# Redesigning an antibody Fv against a tail assembly chaperone

The target was a tail assembly chaperone, or possibly one domain of it. The site comprised several helical segments, an acidic loop and part of the C-terminal tail.

Target sequence: MPVMKKEIELDDGRKIWVRQASGMERLKITNIQGKAFRKMRHAGSPEDWTDEQNEEFALIVDEMGGGIESQISTWVPPCILDEDIDPNMLTFDELNTILQFVRGDDTEGSVPFQSSS

Starting Fv: VH: QVHLVQSGSELKKPGASVKVSCKASGYGYIVLEIKWVRQAPGQGLEWMGWIITDTGKPAYAQGFTGRFVFSLDTSVDTAFLEISSLKTEDTGIYYCATVEIKVLPDGRLDLTDRHVWGRGTLVTVSS VL: QSVLTQPPSASGTPGQSVNISCSGSSSNIGKYFVYWYQQLPGTAPKLLIYRDDERPSGVPDRFSGSKSDTSASLAISGLRSEDEADYYCATWDSDGKTRLFGGGTKLTVL

In silico complex, binder last:
């Protein structure tokens, strides 16, 4: 079930164990991002997006339930393996660090191409 | 970081065909498009067009709508450029290029861009 | 089709500054971001300036970009022999579907 685990040190020196999201947990965010990119085709290549278009993309992701608040509230708590840790008491930097590991951004790479079949 | 690995040099006769490959790899990044750029010997960069990796839909620059075909094999993250009915004026270096894309946790893209180019594939067409 | 015009060559001595111009129109340079690429002999182009005036990580601050409604400029201060290369500007044409490259400028450091 969990693919990988990692020990993360909190700002107060406590150490906690976290796991990566499962394949099913990751699929929701990947699908939301893919739909958001398709809704942004009018803006052309992302390399040329203005700040307003980048914000438009983020709002589309958020409206679909893929924003950072939804990712943190949905994914982070079940991935914290230490039952004594209250996610509501963690700093944003700690939550973001946990989220990056939960998403698999730094361990198992995303496939460079997104398949559209 | 994204890397683009292109196939090796090709020596062809006029009338033949060639298929250049461009394999993408990289952890934590998304490749949404592969751009193709030609550079004839001693000349500047020439836009050929691009292919959208999500749909596989190509867009060709004017002048490249005939003998040039962009395609993908998403099972191996590889883009292809096929040139048919080769002419001597097709001689040049063919580059694939992309932009590294990362979606940040807040939903925004990291726009501190790195443009990634393959090393180029030399295609020589001579009789 | 629209054209981005660069001088075919430029030169300077070590330690001097040089500007490389890129002339276009309000419908391309005035509408879309301008990018600059450095191409060292025998190598693929490398991004030098993006979004008109931003530098990627690892590009020294002696390289800078600027633009007006119809033209762009790459400035290189403190010239070094390793700056000897071809330099290309790029942007989108008015339709947003065709990438334009300037003809390139060969920089010689004497």
């Amino acid at each position: 079930m969990p693919v990988m685990k990692k020990e993360i040190e909190l700002d107060d020196g406590r150490k906690i164990w976290v796991r990566q999201a499962s394949g099913m947990e990751r699929l929701k965010i990947t699908n939301i991002q893919g739909k958001a990119f398709r809704k942004m085709r009018h803006a052309g290549s992302p390399e040329d997006w203005t700040d307003e278009q980048n914000e438009e993309f983020a709002l589309i992701v958020d409206e679909m339930g893929g924003g950072i608040e939804s990712q943190i509230s949905t994914w982070v708590p079940p991935c914290i393996l230490d039952e004594d840790i209250d996610p509501n008491m963690l700093t944003f930097d700690e939550l973001n660090t946990i989220l990056q590991f939960v998403r698999g951004d730094d361990t198992e790479g995303s496939v460079p191409f997104q398949s559209s079949s | 970081q994204v890397h683009l690995v292109q196939s090796g040099s090709e020596l062809k006769k006029p009338g033949a065909s060639v298929k250049v490959s461009c394999k993408a790899s990289g952890y934590g990044y998304i490749v949404l498009e592969i751009k193709w750029v030609r550079q004839a010997p001693g000349q500047g960069l020439e836009w050929m067009g691009w292919i959208i990796t999500d749909t596989g839909k190509p867009a060709y620059a004017q002048g490249f709508t005939g003998r040039f075909v962009f395609s993908l094999d998403t099972s191996v993250d590889t883009a292809f450029l096929e040139i048919s009915s080769l002419k001597t004026e097709d001689t040049g270096i063919y580059y694939c290029a992309t932009v590294e894309i990362k979606v940040l946790p807040d939903g925004r893209l990291d726009l501190t861009d790195r443009h990634v180019w393959g090393r180029g594939t030399l295609v020589t067409v001579s009789s | 089709q629209s054209v981005l015009t660069q001088p075919p060559s430029a030169s300077g001595t070590p330690g001097q500054s040089v500007n490389i111009s890129c002339s276009g129109s309000s419908s391309n340079i005035g509408k879309y971001f301008v990018y600059w690429y450095q191409q060292l002999p025998g190598t693929a182009p490398k991004l030098l300036i993006y979004r008109d005036d931003e530098r990627p990580s690892g590009v020294p601050d002696r390289f800078s970009g600027s633009k007006s409604d119809t033209s762009a400029s790459l400035a290189i201060s403190g010239l070094r022999s390793e700056d000897e290369a071809d330099y290309y500007c790029a942007t989108w044409d008015s339709d947003g579907k065709t990438r334009l490259f300037g003809g390139g400028t060969k920089l010689t450091v004497l």

All structures and outcomes here are a model's predictions, not laboratory measurements. Numbering is sequential along each chain. Antibody residues are marked VH or VL, and unmarked residues belong to the target. Each mutant was compared with its parent, the best design up to that point.

## VH Ile30Tyr/Arg108Asn/Asp113Glu

VH Ile30 packed against Gln114, VH Arg108 lay against Asn54, and VH Asp113 grazed Glu47. Predicted affinity was much lower for the mutant. No reliable pose emerged, and no single replacement could be blamed.

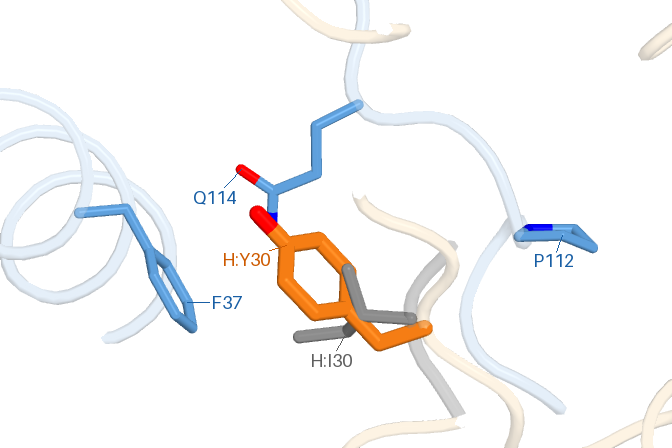
VH Ile30Tyr, overlaid on the parent's pose near Phe37, Pro112 and Gln114, with the old side chain gray, the new one orange and target residues blue. Throughout, dashed lines are the polar contacts of just the one model drawn; the text goes by what most predictions agree on, which may be fewer bonds.

## VL Arg51Trp

VL Arg51, in CDR-L2, hydrogen-bonded to the backbone of Glu47 and Trp49. The calculation strongly disfavored tryptophan and could not place the mutant with confidence. A rigid indole probably could not reproduce the reach and multiple donors of arginine.

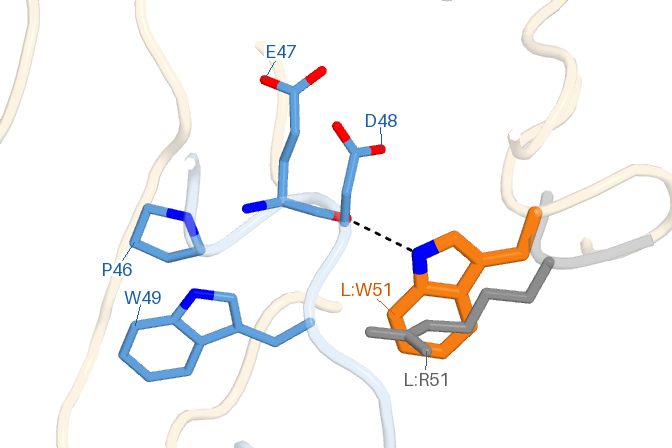
VL Arg51Trp beside Pro46, Glu47, Asp48 and Trp49.

## VL Arg51Leu

The same backbone-binding arginine was changed to leucine. This mutant was also expected to be a far weaker binder, with an uncertain pose. Together, the two replacements suggested that the acidic loop needed hydrogen-bond donors and positive charge here.

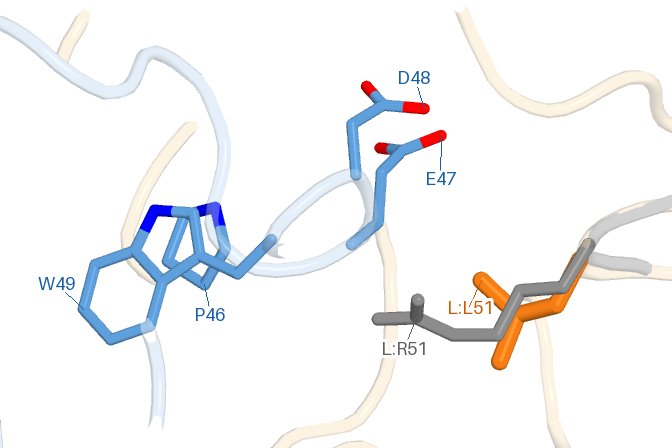
VL Arg51Leu, overlaid on the parent's pose near Pro46, Glu47, Asp48 and Trp49.

## VH Glu33Arg/Ile101Val and VL Trp92Phe

VH Glu33 hydrogen-bonded to Ser45, close to the like charge of Glu47. VH Ile101 packed on Pro46, and VL Trp92 both packed against and hydrogen-bonded to Asp48. Predicted affinity was lower. The pose was unresolved, although phenylalanine's lack of a donor for Asp48 may have contributed.

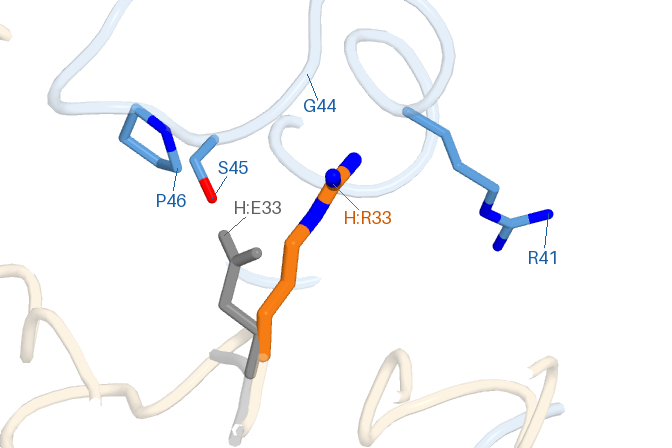
VH Glu33Arg near Arg41, Gly44, Ser45 and Pro46.

## VH Gly26Ala/Gly28Asn/Ile101Asp

Both CDR-H1 glycines skimmed the target's tail, while VH Ile101 rested on Pro46. The mutant was heavily disfavored by the calculation, which found no dependable pose. A carboxylate beside an acidic loop was one plausible cause, and lost glycine flexibility another.

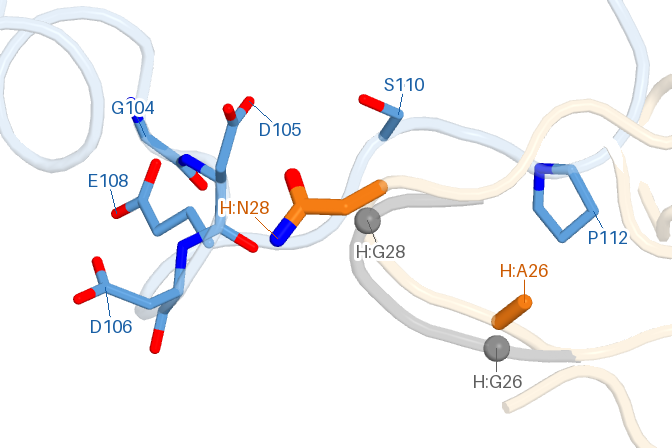
VH Gly26Ala/Gly28Asn, overlaid on the parent's pose near Asp105, Ser110 and Pro112.

## VH Val99Lys/His115Asn and VL Arg99Lys

All three positions met Glu47: VH Val99 by packing, VH His115 only marginally, and VL Arg99 through a salt bridge. A much weaker binder was expected. With no trustworthy pose the cause remained open, but extra positive charge near Glu47 was evidently no guarantee of improvement.

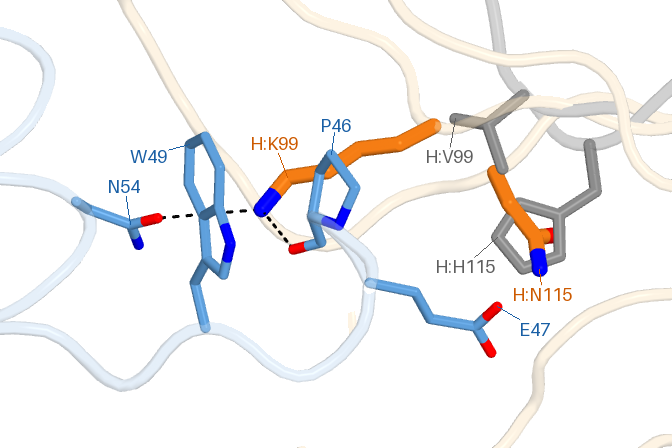
VH Val99Lys/His115Asn near Pro46, Glu47, Trp49 and Asn54.

## VH Leu109Phe

VH Leu109, in CDR-H3, sat among Phe37, Pro46, Trp49 and Phe57, and its backbone hydrogen-bonded to Asn54. With phenylalanine, predicted affinity was far lower. The complex could not be modelled confidently, perhaps because this hydrophobic pocket fitted a branched aliphatic side chain better than a larger, flat ring.

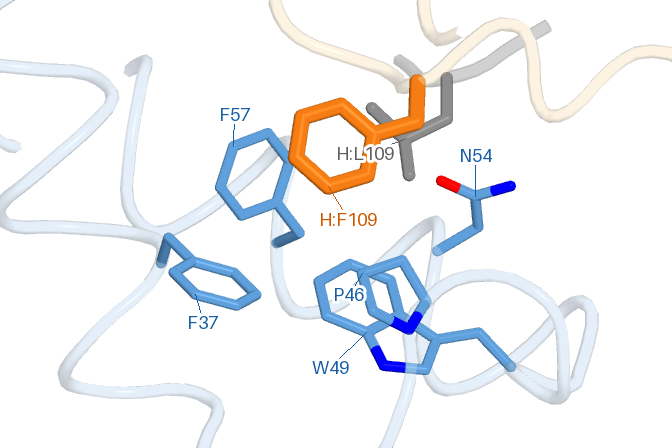
VH Leu109Phe among Phe37, Pro46, Trp49, Asn54 and Phe57.

## VH Glu33Leu

VH Glu33 packed against Ser45 and hydrogen-bonded to it, despite the nearby charge of Glu47. The calculation disfavored leucine. The new side chain made only glancing contact with Ser45, so the lost interaction apparently outweighed any relief of repulsion.

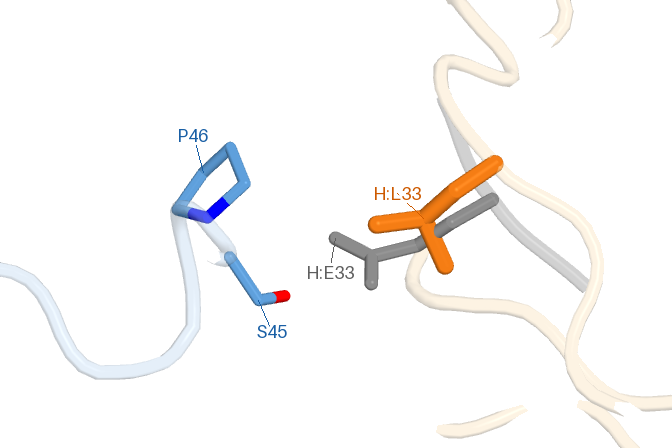
VH Glu33Leu beside Ser45 and Pro46.

## VH Arg108His and VL Phe33Tyr/Tyr35Arg

VH Arg108 lay against Asn54 and VL Phe33 against Asp48, while VL Tyr35 hydrogen-bonded to Asp48 and the Glu47 backbone. Predicted affinity was higher, and this mutant became the parent.

VH His108 packed on Asn54, Glu55 and Ala58 and hydrogen-bonded to Glu55. VL Tyr33 still rested on Asp48. VL Arg35 kept the backbone bond and formed salt bridges with Glu47 and Asp48. Better polar pairing with these acidic residues may have helped, but the three contributions could not be separated.

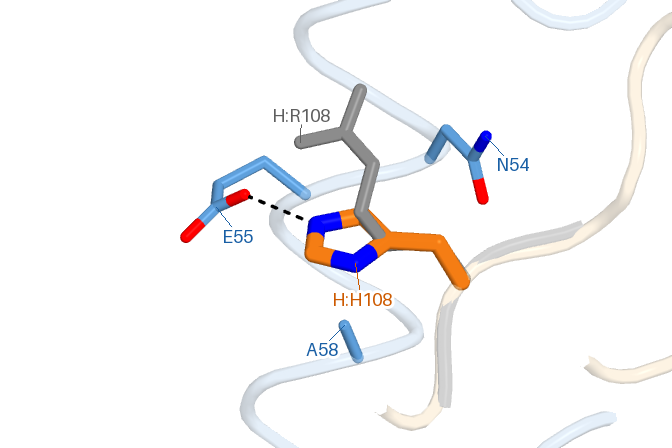
VH Arg108His beside Asn54, Glu55 and Ala58.

## VH Pro105Ala

In the new parent, VH Pro105 packed against Ile68, Leu99 and Arg103, with a backbone hydrogen bond to Gln71. The alanine mutant was expected to be a stronger binder and was carried forward. It gave up Leu99, kept the other contacts and made a backbone-to-backbone hydrogen bond with Ile68. A smaller residue probably let CDR-H3 settle more comfortably against the helices.

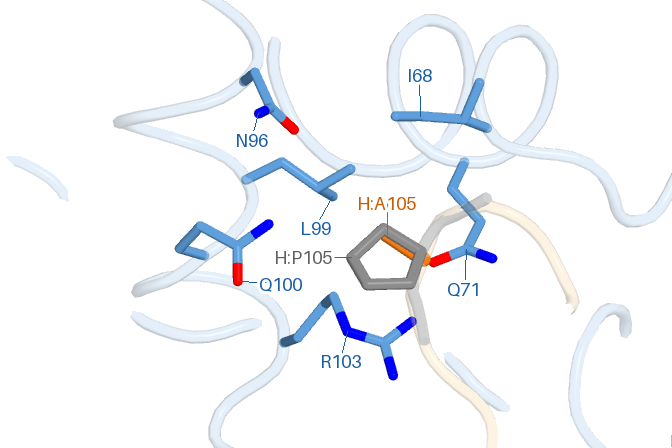
VH Pro105Ala near Ile68, Gln71, Leu99 and Arg103.

## VH Tyr29Asp/Gly107Ala and VL Arg35Tyr

VH Tyr29 brushed Val111 and Pro112, and VH Gly107 lay loosely against Phe57, Ala58 and Val61. VL Arg35, here returned to tyrosine, formed salt bridges with Glu47 and Asp48. The calculation favored this mutant, making it the next parent.

VH Ala107 packed on Phe57 and Ala58 and hydrogen-bonded through its backbone to Asn54. VL Tyr35 recovered its original hydrogen bonds, while VH Asp29 had no persistent contact. The pose shifted: several contacts with Phe113 in the tail disappeared, VH Ile30 reached Phe37, and VH Ile101 and VH Leu109 regained contact with Pro46. The added methyl group at VH 107 may have improved packing, though its effect was not isolated. The salt bridges of VL Arg35 were dispensable in this combination.

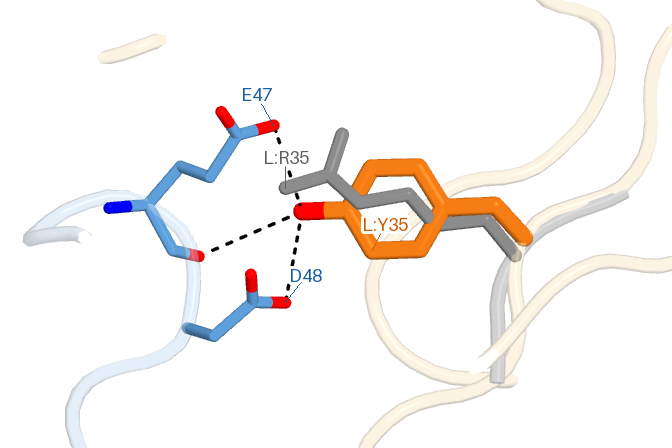
VL Arg35Tyr beside Glu47 and Asp48.

## VH Ala105Leu

VH Ala105 touched Ile68 and Arg103, and its backbone bonded to Gln71. Leucine gave a lower predicted affinity. It reached Leu99 and Gln100 as well, but the Gln71 bond was lost, as was a salt bridge from VH Lys102 to Asp105. The extra bulk probably displaced the loop.

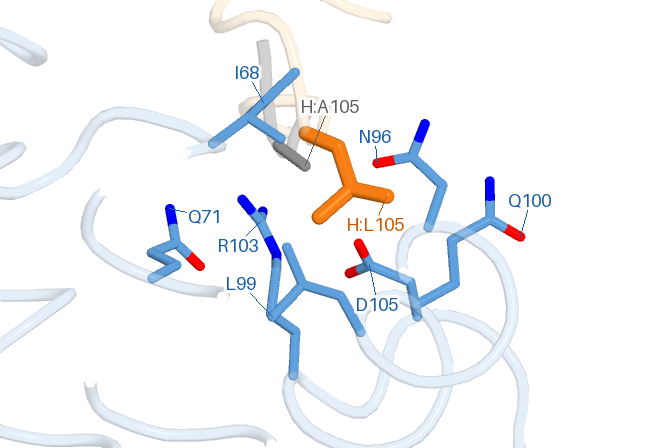
VH Ala105Leu near Ile68, Gln71, Leu99, Gln100, Arg103 and Asp105.

## VH Ile101Tyr/His108Phe/Leu109Gly

VH Ile101 packed on Pro46, VH His108 bonded to Glu55, and VH Leu109 filled the hydrophobic pocket. The mutant was expected to be a far weaker binder. VH Tyr101 touched Phe37 and Pro46, but neither VH Phe108 nor VH Gly109 held a stable contact. The pose moved, and salt bridges to Arg38 and Asp105 broke. Emptying the pocket and removing the partner of Glu55 were both likely costs.

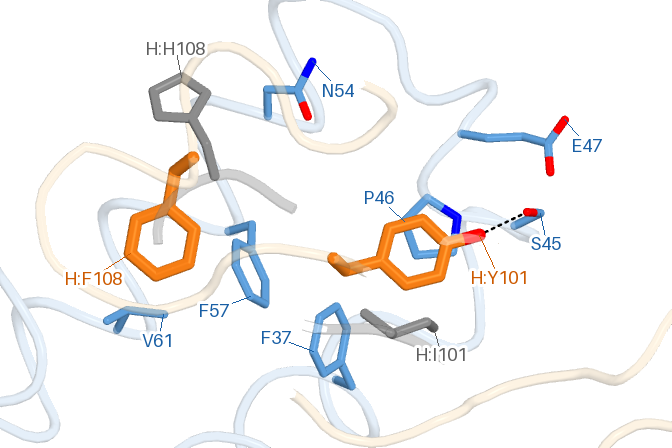
VH Ile101Tyr/His108Phe near Phe37, Pro46, Asn54 and Phe57.

## VH Ala105Glu

The alanine lying against Ile68 and Arg103 was replaced with glutamate. The calculation disfavored the change. VH Glu105 retained the Gln71 bond and added packing on Leu99, but formed no salt bridge with Arg103. The contacts alone did not explain the outcome, although an unpaired charge among hydrophobic residues could have been costly. Like proline and leucine, glutamate reached Leu99 yet fared worse than alanine.

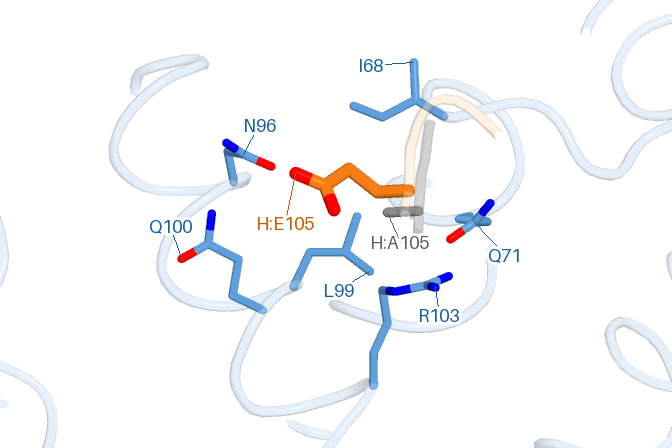
VH Ala105Glu near Ile68, Gln71, Leu99 and Arg103.

## VH Glu33Val/Leu109Met/Leu111Ile

VH Glu33 bonded to Ser45, VH Leu109 occupied the pocket, and VH Leu111 packed on Glu47. Predicted affinity was lower than the parent's. VH Ile111 kept its contact, but VH Val33 lost Ser45. VH Met109 no longer packed on Phe57, and the backbone bonds from VH 107 and VH 109 to Asn54 disappeared. Either the lost Ser45 bond or a poorer pocket fit could have been responsible.

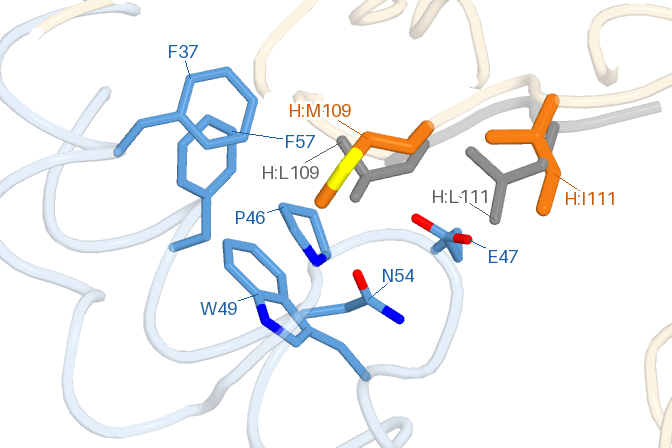
VH Leu109Met/Leu111Ile near Phe37, Pro46, Glu47, Trp49, Asn54 and Phe57.

## VH Ile30Arg/Ile101Ser/Leu104Ala

VH Ile30 packed on Phe37 and VH Ile101 on Pro46, while VH Leu104 grazed Arg103. The calculation strongly disfavored this combination. VH Arg30 and VH Ala104 made only faint contacts, VH Ser101 made no lasting one, and the salt bridge from VH Asp54 to Arg41 was lost. Polar replacements for the two isoleucines probably left the hydrophobic patch poorly covered.

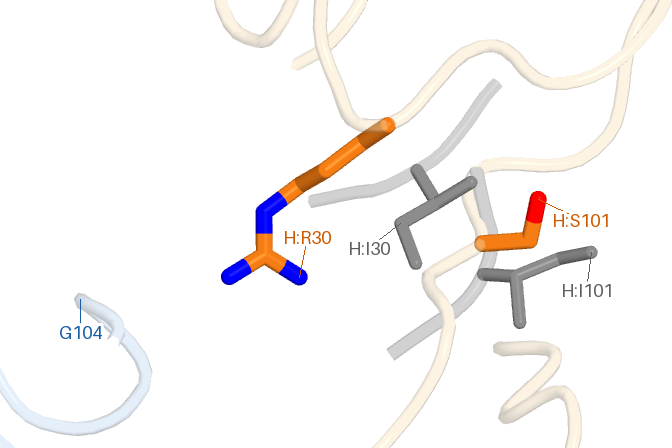
VH Ile30Arg/Ile101Ser near Gly104, with the parent overlaid on the mutant's pose.

## The resulting design

The best design carried VH Tyr29Asp/Pro105Ala/Gly107Ala/Arg108His and VL Phe33Tyr. Its predicted affinity was far higher than that of the starting Fv, and its interface was modelled with confidence.

Final Fv: VH: QVHLVQSGSELKKPGASVKVSCKASGYGDIVLEIKWVRQAPGQGLEWMGWIITDTGKPAYAQGFTGRFVFSLDTSVDTAFLEISSLKTEDTGIYYCATVEIKVLADAHLDLTDRHVWGRGTLVTVSS VL: QSVLTQPPSASGTPGQSVNISCSGSSSNIGKYYVYWYQQLPGTAPKLLIYRDDERPSGVPDRFSGSKSDTSASLAISGLRSEDEADYYCATWDSDGKTRLFGGGTKLTVL

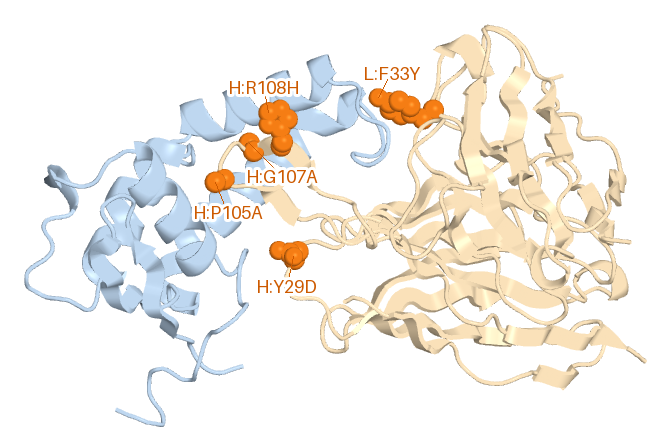
The final complex, with the target pale blue, the Fv pale orange and side chains that differ from the start shown as orange spheres.

## What the predictions favored at this site

On the hydrophobic surface formed by Phe37, Pro46, Trp49 and Phe57, the predictions favored branched aliphatic side chains: leucine at VH 109, supported by VH Ile30, VH Leu32, VH Ile101 and VH Val103. Along the helices, the preferred design had alanine at VH 105 and VH 107, with backbone bonds to Gln71 and Asn54, and histidine at VH 108 to pair with Glu55.

The acidic loop was best met by hydrogen-bond donors at VL Arg51, VL Tyr35 and VL Trp92, a salt bridge from VH Lys35, and glutamate at VH 33 for Ser45. Further salt bridges, from VH Asp54 to Arg38 and Arg41 and from VH Lys102 to Asp105, completed the interface, though these positions were never varied.

The clearest changes to avoid, by these predictions, were hydrophobic replacements of VL Arg51 or VH Glu33, an aromatic ring at VH 109, and larger side chains at VH 105. Polar residues at VH 30 and VH 101 were also disfavored, but were tested only alongside other replacements.